Designing an antibody against a Bacteroidales cofactor biosynthesis protein

The surface this antibody covers spans a strand, nearby loops and one face of a helix, mixing charged side chains with hydrophobic ones. It belongs to a dinitrogenase iron-molybdenum cofactor biosynthesis protein from Bacteroidales, and the sequence may be just one domain. All structures and binding changes here are computed from modelled interfaces, not measured.

Target: MKVAITSSGKELTSLPDKRFGRCNYFVIYDTENDSVEVVDNPNRDHNEGAGPAAVQLIASKGAGKIITGHLGDKAATVAKRLGMEMTPLDDNQRSVEEVIQMIRQNN

Starting Fv: VH: EVQLVESGGGLVQPGGSLRLSCAASGFTISDFVMHWVRQAPGKGLEWVAYINLKESSSSYADSVKGRFTISADTSKNTAYLQMNSLRAEDTAVYYCARLPVFYVSSSGVRIYDLSAYWGQGTLVTVSS VL: DIQMTQSPSSLSASVGDRVTITCRASQSISNYLAWYQQKPGKAPKLLIYSASSLQSGVPSRFSGSRSGTDFTLTISSLQPEDFATYYCQQTYTLQATFGQGTKVEIK

This is the structural model for those sequences.
């Protein structure tokens, strides 16, 4: 399964981004292969539809789970239709790398 | 589960040639960077070569450049190391590996492999 | 080329000792550093990735840290099974340069 984590920066030492549709980057972690792909979010500056477009982007990367601070209603509807799991960030003191570490240790 | 199995090691005279194989299972080698790493008797680990099939690129340590060629056959999920003009200092256990690494793809995507998988190694002895 | 300078080359220690091993990178490599344990006749075993992240199944007495280009592997209380050779590897480039190794011997 691939997990999409919203990130404030391109480095894995970055903090997660609280935003989903307008986050700076998506970090796509492949739990089966232990590989990571950091993808720019081209939708962050769009006037509208950033949330649903972001869901389509991470779906095209094969993501089945979203970890983010806030997921708007329109984005949540599209993600649910695609069968994606959605997990909120409770505490953003952990870097993206630390979130990945937690996922790896629980698998 | 991931496994890497090397084969093709043996005794060879200086100036000779040998081809090592690395059969991979549990992952598709065209999706990851594959490495050869060697260890001379009583010595440390020395990186030898990598192949990145996604980027159609490969690279070699200076000590083997021009003599060794890394390749892969994706239909067999197998990587190879062709070793020519062998020297006594090439005597080592040769490991095939998938290593923790980072690179930026040709399309600008940052890619990480967080895994380490090693084969059991195959011994190459270059001696008169 | 990124050079990894590992020290010491060998050390003697007793069961229960705190052991530290260092690697210095010839340039900035962020936290892109792995530590391995190798026993005679065996392939290296990953202990630490990303400078400080513990690989699954590795005992918590192993830890890694970074200060600039200096990296440290610490074994908080040496056990009989920890007598081995340890290597660092920079993971910043695909040319996976290793340190020279540190042999940890029983005193």
């Amino acid at each position: 399964m691939k997990v999409a984590i919203t990130s404030s920066g391109k480095e894995l030492t970055s903090l997660p981004d609280k935003r989903f549709g307008r986050c700076n980057y998506f970090v796509i972690y492949d739990t089966e292969n232990d590989s990571v792909e950091v993808v720019d979010n081209p939708n962050r500056d769009h006037n509208e539809g950033a949330g649903p477009a972001a869901v389509q982007l991470i779906a095209s990367k094969g993501a089945g789970k979203i970890i983010t601070g806030h997921l708007g209603d329109k984005a949540a509807t599209v993600a649910k239709r695609l069968g994606m799991e959605m997990t909120p960030l409770d505490d953003n003191q952990r870097s993206v790398e630390e979130v990945i570490q937690m996922i790896r240790q629980n698998n | 589960e991931v496994q890497l199995v090397e084969s093709g090691g043996g005794l060879v005279q200086p100036g000779g040639s040998l081809r090592l194989s690395c059969a991979a299972s549990g992952f598709t080698i065209s999706d990851f960077v594959m490495h050869w790493v060697r260890q001379a008797p009583g010595k440390g680990l020395e990186w030898v070569a990598y192949i990145n099939l996604k980027e159609s690129s490969s690279s070699y340590a200076d000590s083997v450049k021009g003599r060794f060629t890394i390749s892969a056959d994706t239909s067999k999920n197998t990587a190879y190391l062709q070793m020519n003009s062998l020297r006594a200092e090439d005597t080592a256990v040769y490991y095939c590996a998938r290593l923790p690494v980072f690179y930026v793809s040709s399309s600008g995507v940052r890619i990480y492999d967080l895994s380490a998988y090693w084969g059991q190694g195959t011994l190459v002895t270059v001696s008169s | 080329d990124i050079q990894m300078t590992q020290s010491p080359s060998s050390l003697s220690a007793s069961v229960g000792d705190r052991v530290t091993i260092t690697c210095r990178a010839s340039q900035s490599i962020s936290n892109y550093l792995a530590w391995y344990q190798q026993k005679p006749g065996k392939a290296p075993k990953l202990l630490i990735y990303s400078a400080s992240s513990l690989q699954s199944g590795v005992p918590s007495r192993f830890s890694g840290s970074r200060s600039g280009t200096d990296f440290t592997l610490t074994i908080s209380s040496l056990q009989p099974e920890d007598f081995a050779t340890y290597y660092c590897q920079q993971t910043y480039t695909l040319q996976a340069t290793f340190g020279q190794g540190t042999k940890v011997e029983i005193k």

Numbering runs sequentially along each chain. Antibody residues are marked heavy or light, and unmarked residues are the target's. Initially, heavy CDR-H3 lies along the D34 to V38 strand, while the light chain meets E11 and helix residues E97 and R104. Each round is compared with the baseline, the best design so far.

Round 1. Heavy R110Y with light Q55E makes the binder less sticky in the model, so the baseline stands. The CDR-H3 tyrosine keeps arginine's packing on K10 and V38 but gives up its salt bridge to E11 and its hydrogen bond to the K10 backbone. Light Y32 also loses E11. In CDR-L2, light E55 turns a hydrogen bond with R104 into a salt bridge, but the combination still falls short.

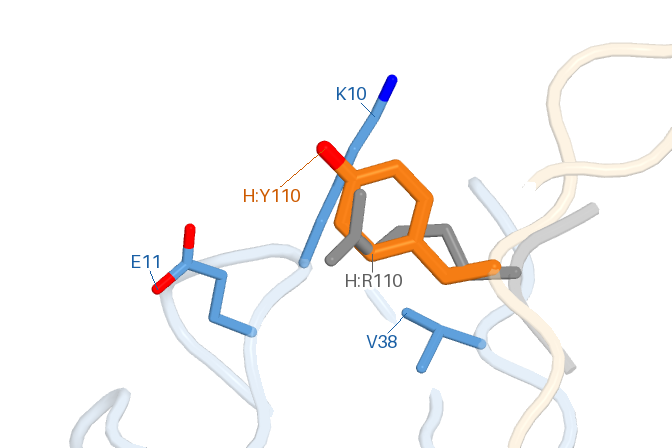
Heavy R110Y beside K10, E11 and V38, with the old side chain gray, the new one orange and target residues blue. Dashes in these pictures mark polar contacts in a single prediction; the discussion ignores those that don't recur across predictions.

Round 2. Predicted binding after heavy D31N and heavy L53P improves, and both enter the baseline. These positions, in CDR-H1 and CDR-H2, make no steady target contact before or after. Removing a negative charge or stiffening a loop might help, but the contacts don't explain the gain.

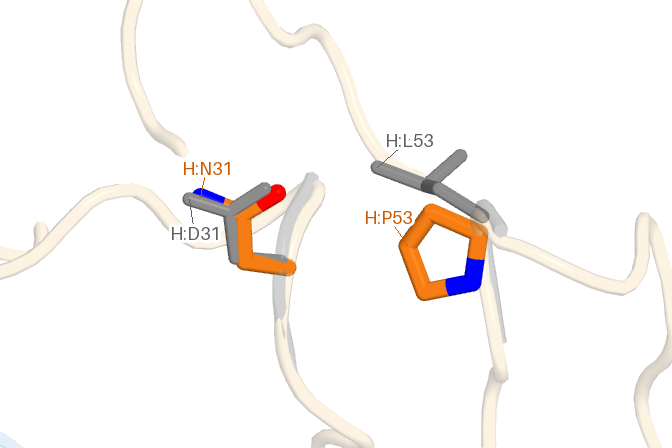
Heavy D31N and heavy L53P, with no target residue close enough to draw.

Round 3. Were the binder to take on heavy F32I, the expected result would be weaker binding. The CDR-H1 phenylalanine rests against N33, a contact the shorter, branched isoleucine loses. Heavy S115 shifts its hydrogen bond from N33 to D34, and even a new salt bridge from heavy K54 to E37 doesn't rescue the change.

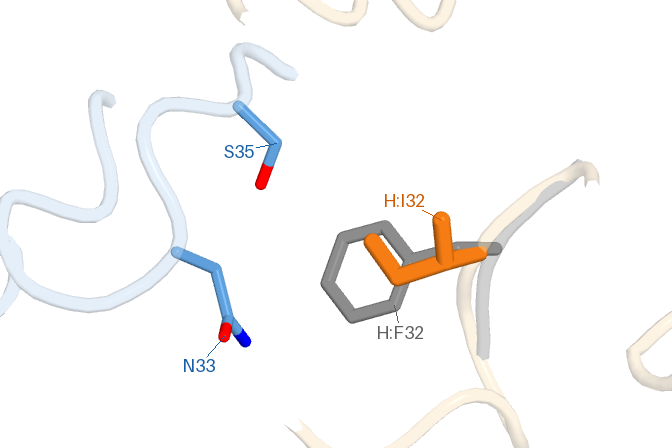
Heavy F32I near N33 and S35.

Round 4. Heavy V109T: no real change in predicted binding. Threonine is about valine's size and sits against E37 as valine does, with no hydrogen bond from its hydroxyl. The baseline keeps valine.

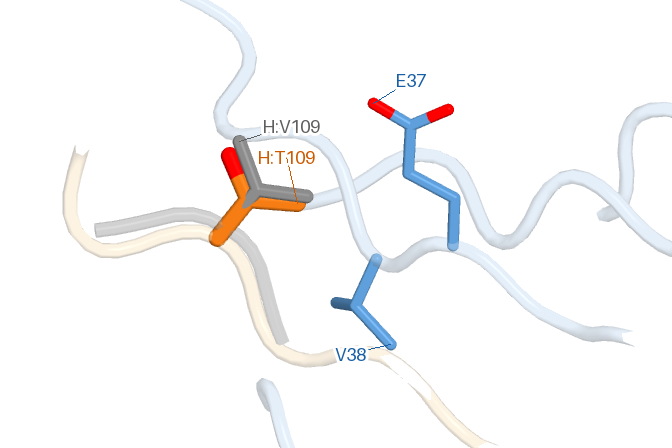
Heavy V109T beside E37 and V38.

Round 5. Heavy S58T with heavy R110Y leaves the modelled binder about as sticky as before, and neither is kept. Heavy 58, in CDR-H2, stays clear of the target. Tyrosine again drops the E11 salt bridge while preserving the packing and the backbone hydrogen bond to V38. That bridge may be dispensable, which casts suspicion on light Q55E in round 1.

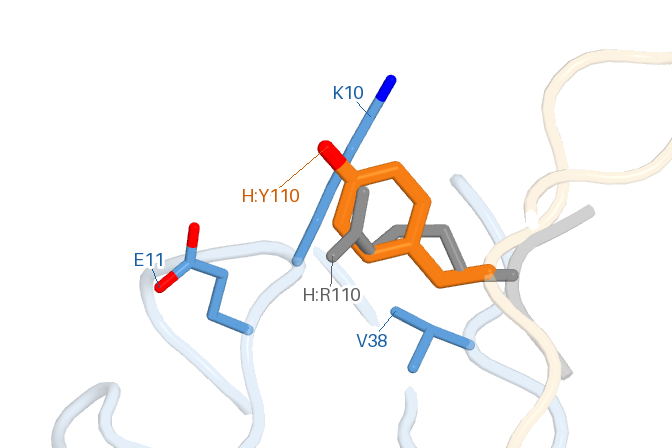
Heavy R110Y beside K10, E11 and V38.

Round 6. Computed binding after light S53G remains comparable. The CDR-L2 serine hydrogen bonds to Q101, whereas glycine only grazes it. That bond seems worth little, perhaps because water can replace it. Serine stays.

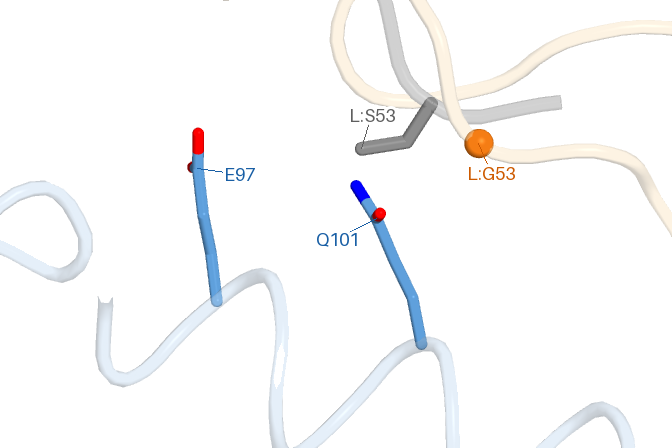
Light S53G near E97 and Q101.

Round 7. With heavy D113Q, we would expect stronger binding, and it joins the baseline. Aspartate only brushes N33 and D34, and glutamine only D34, but its CDR-H3 neighbours settle differently. Heavy L114 now packs against Y29, and heavy S115 trades its N33 backbone bond for packing and a hydrogen bond with D34. Removing a negative charge beside acidic D34 plausibly lets the loop fit better.

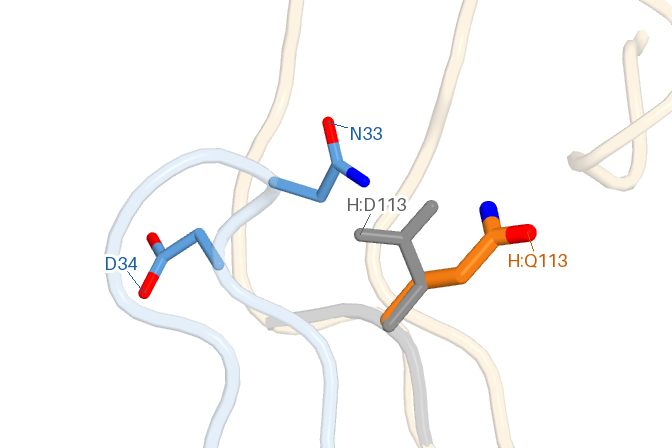
Heavy D113Q near N33 and D34.

Round 8. Heavy Y112G with heavy S115P: a far worse binder by prediction. The tyrosine lies against L12 and V36, pairing its backbone with V36, while the serine bonds to D34. Glycine removes the ring, and proline removes the hydroxyl and constrains the backbone. The model cannot place this variant reliably, and either change could be responsible.

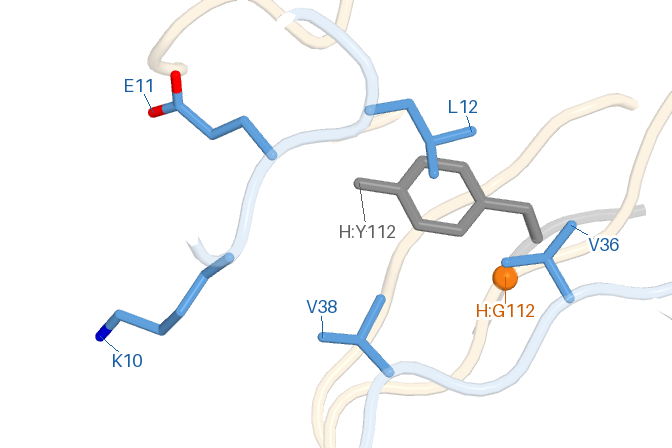
Heavy Y112G with K10, E11, L12, V36 and V38.

Round 9. Heavy Y112D alone makes the binder far less sticky in the model, again with no trustworthy bound structure. A small charged group replaces the ring that covers hydrophobic L12 and V36. Together with round 8, this suggests the patch needs a large, mostly nonpolar partner.

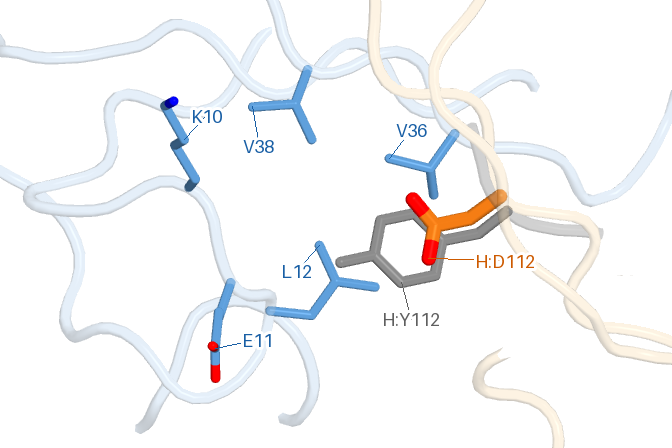
Heavy Y112D with K10, E11, L12, V36 and V38.

Round 10. Predicted binding after heavy L114S deteriorates sharply. Leucine nestles among Y29, D34, V36 and R104, bridging strand and helix while its backbone bonds to D34. Serine is probably too small and polar to fill that space, though the resulting complex is too uncertain to read.

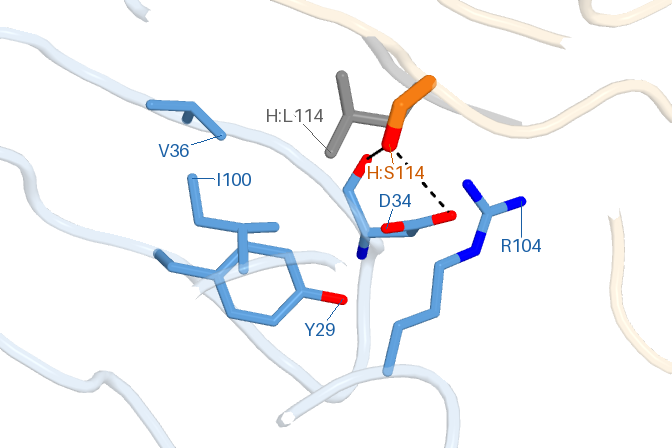
Heavy L114S among Y29, D34, V36, I100 and R104.

Round 11. Adopting light S30Y and light Q55E would bring a large predicted loss of binding. In CDR-L1, serine skims E11, and tyrosine finds no lasting contact. Light E55 again forms a salt bridge with R104, but heavy L114 stops packing against that arginine. Glutamate may draw R104 away from a better arrangement, although it is never tested alone.

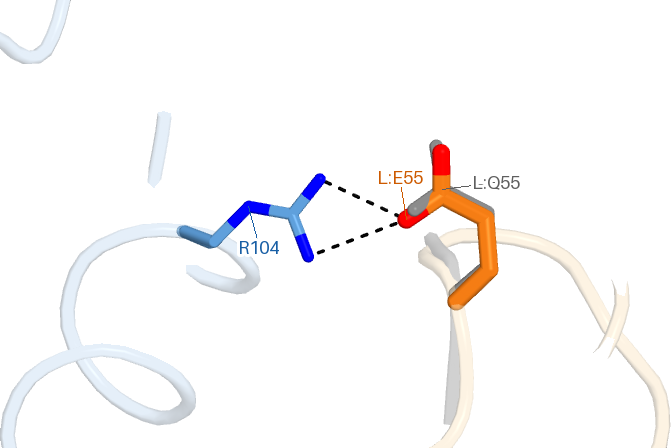
Light Q55E beside R104.

Round 12. Heavy F32M: essentially unchanged binding in the model. Methionine keeps a faint touch on N33, and heavy S115 loses its bond to D34. A long, flexible side chain seems a better substitute for the ring than isoleucine, but the baseline retains phenylalanine.

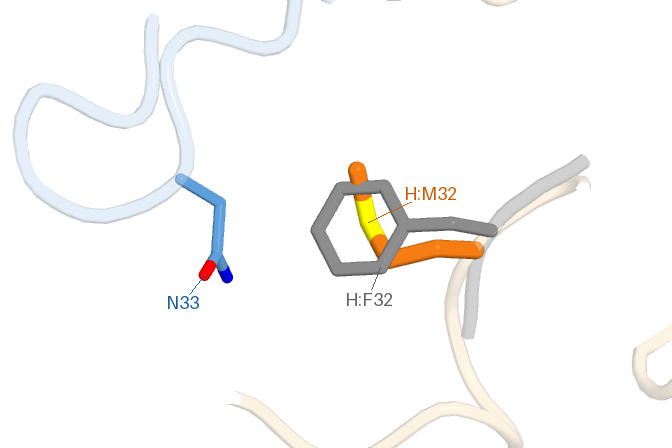
Heavy F32M beside N33.

Round 13. Heavy V109L with light Y32F renders the modelled binder less sticky. Leucine packs against E37 just as valine does, but phenylalanine lacks the CDR-L1 hydroxyl that bonds to E11. The salt bridge from heavy R110 to E11 and the bond from heavy S115 to D34 also go. As in round 1, losing both links to E11 accompanies a decline, though neither change is isolated.

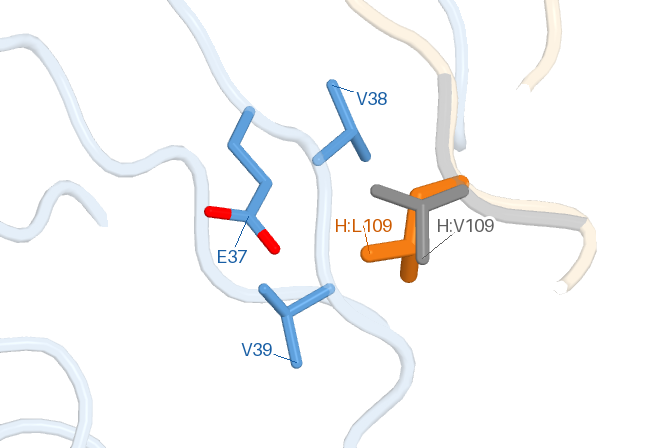
Heavy V109L beside E37, V38 and V39.

Round 14. Computed binding after light Y49L improves, and the baseline takes it up. This framework tyrosine packs against R104 and hydrogen bonds to it, while leucine hardly reaches R104 or Q101. Yet R104 gains a bond to the heavy L114 backbone, light S50 bonds to E97, and light S53 packs against Q101, although light L54 loses a backbone bond there. The smaller side chain may give the helix room to seat better.

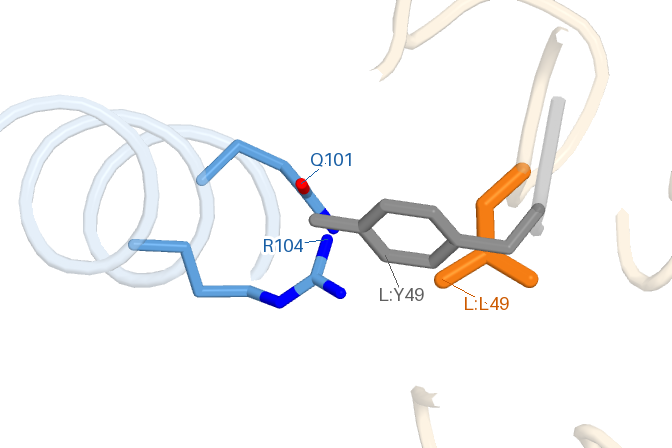
Light Y49L near Q101 and R104.

Round 15. Were the binder to carry heavy R110K and light N31D, its predicted binding would fall steeply. Lysine keeps the charge and packing but loses the bonds to E11 and the K10 backbone. In CDR-L1, aspartate gives up asparagine's hydrogen bond to E97 and merely grazes T13. Since round 5 tolerates similar losses at heavy 110, repulsion between light D31 and E97 is the likelier culprit.

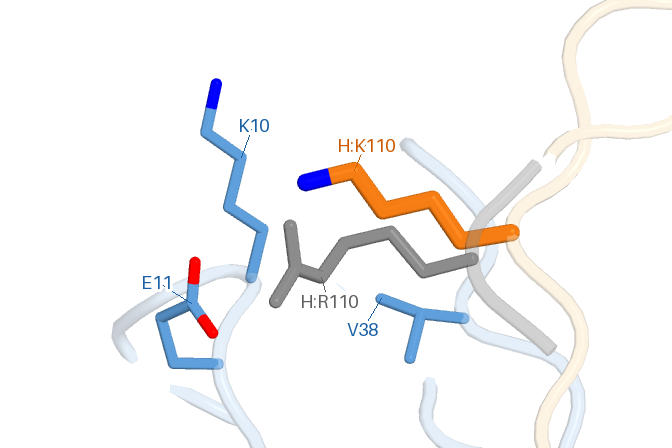
Heavy R110K beside K10, E11 and V38.

Round 16. Heavy V109H: about the same predicted binding. Histidine adds a hydrogen bond to E37 and reaches V39, and heavy I111 now packs against E37 too. The extra contacts bring no clear benefit, so valine stays.

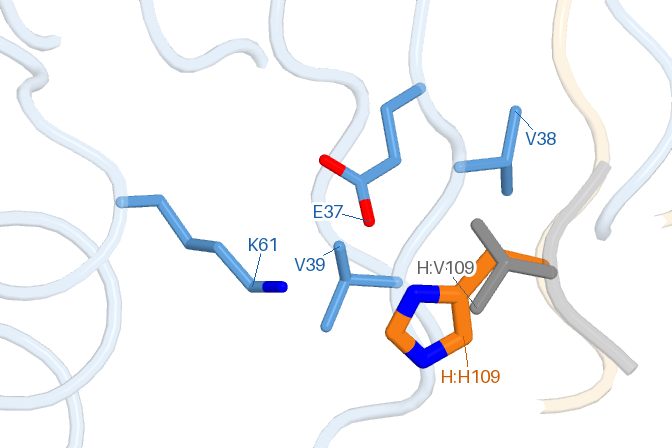
Heavy V109H with E37, V38, V39 and K61.

Round 17. Heavy V109H with heavy Q113K leaves the binder no more or less sticky in the model, and neither is kept. Histidine repeats its contacts. Lysine lies against S35 without forming a salt bridge to D34, and heavy L114 loses Y29. A positive charge here appears to offer little over glutamine.

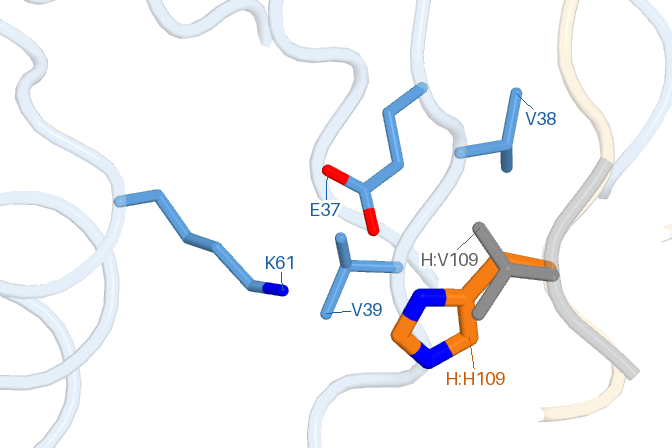
Heavy V109H with E37, V38, V39 and K61.

The best design is the one from round 14, carrying heavy D31N, L53P and D113Q and light Y49L. It is predicted to bind far better than the start, with a confidently modelled interface.

Final Fv: VH: EVQLVESGGGLVQPGGSLRLSCAASGFTISNFVMHWVRQAPGKGLEWVAYINPKESSSSYADSVKGRFTISADTSKNTAYLQMNSLRAEDTAVYYCARLPVFYVSSSGVRIYQLSAYWGQGTLVTVSS VL: DIQMTQSPSSLSASVGDRVTITCRASQSISNYLAWYQQKPGKAPKLLILSASSLQSGVPSRFSGSRSGTDFTLTISSLQPEDFATYYCQQTYTLQATFGQGTKVEIK

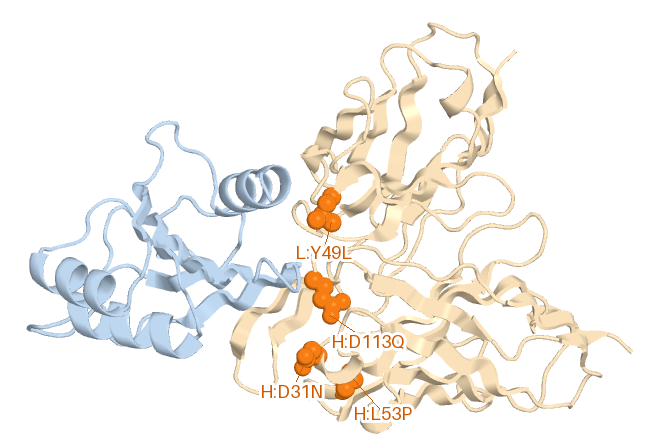
The final complex, with the target pale blue, the binder pale orange and side chains that differ from the start as orange spheres.

What does this target want? The predictions favor a CDR-H3 whose backbone pairs with D34, V36 and V38, anchored by an aromatic ring at heavy 112 over L12 and V36 and a leucine at heavy 114 between strand and helix. Small or charged replacements for these anchors are the clearest things to avoid. Heavy 32 suits phenylalanine or methionine beside N33, while heavy 109 accepts varied side chains.

Around those anchors, the predictions favor neutral hydrogen bonders: asparagine at light 31 for E97, glutamine at light 55 for R104, and at least one link to E11 from light Y32 or heavy R110, though this evidence comes from paired changes. They also favor avoiding acid at heavy 113, beside D34, and using leucine at light 49, where less bulk seems to help the neighbours meet the helix.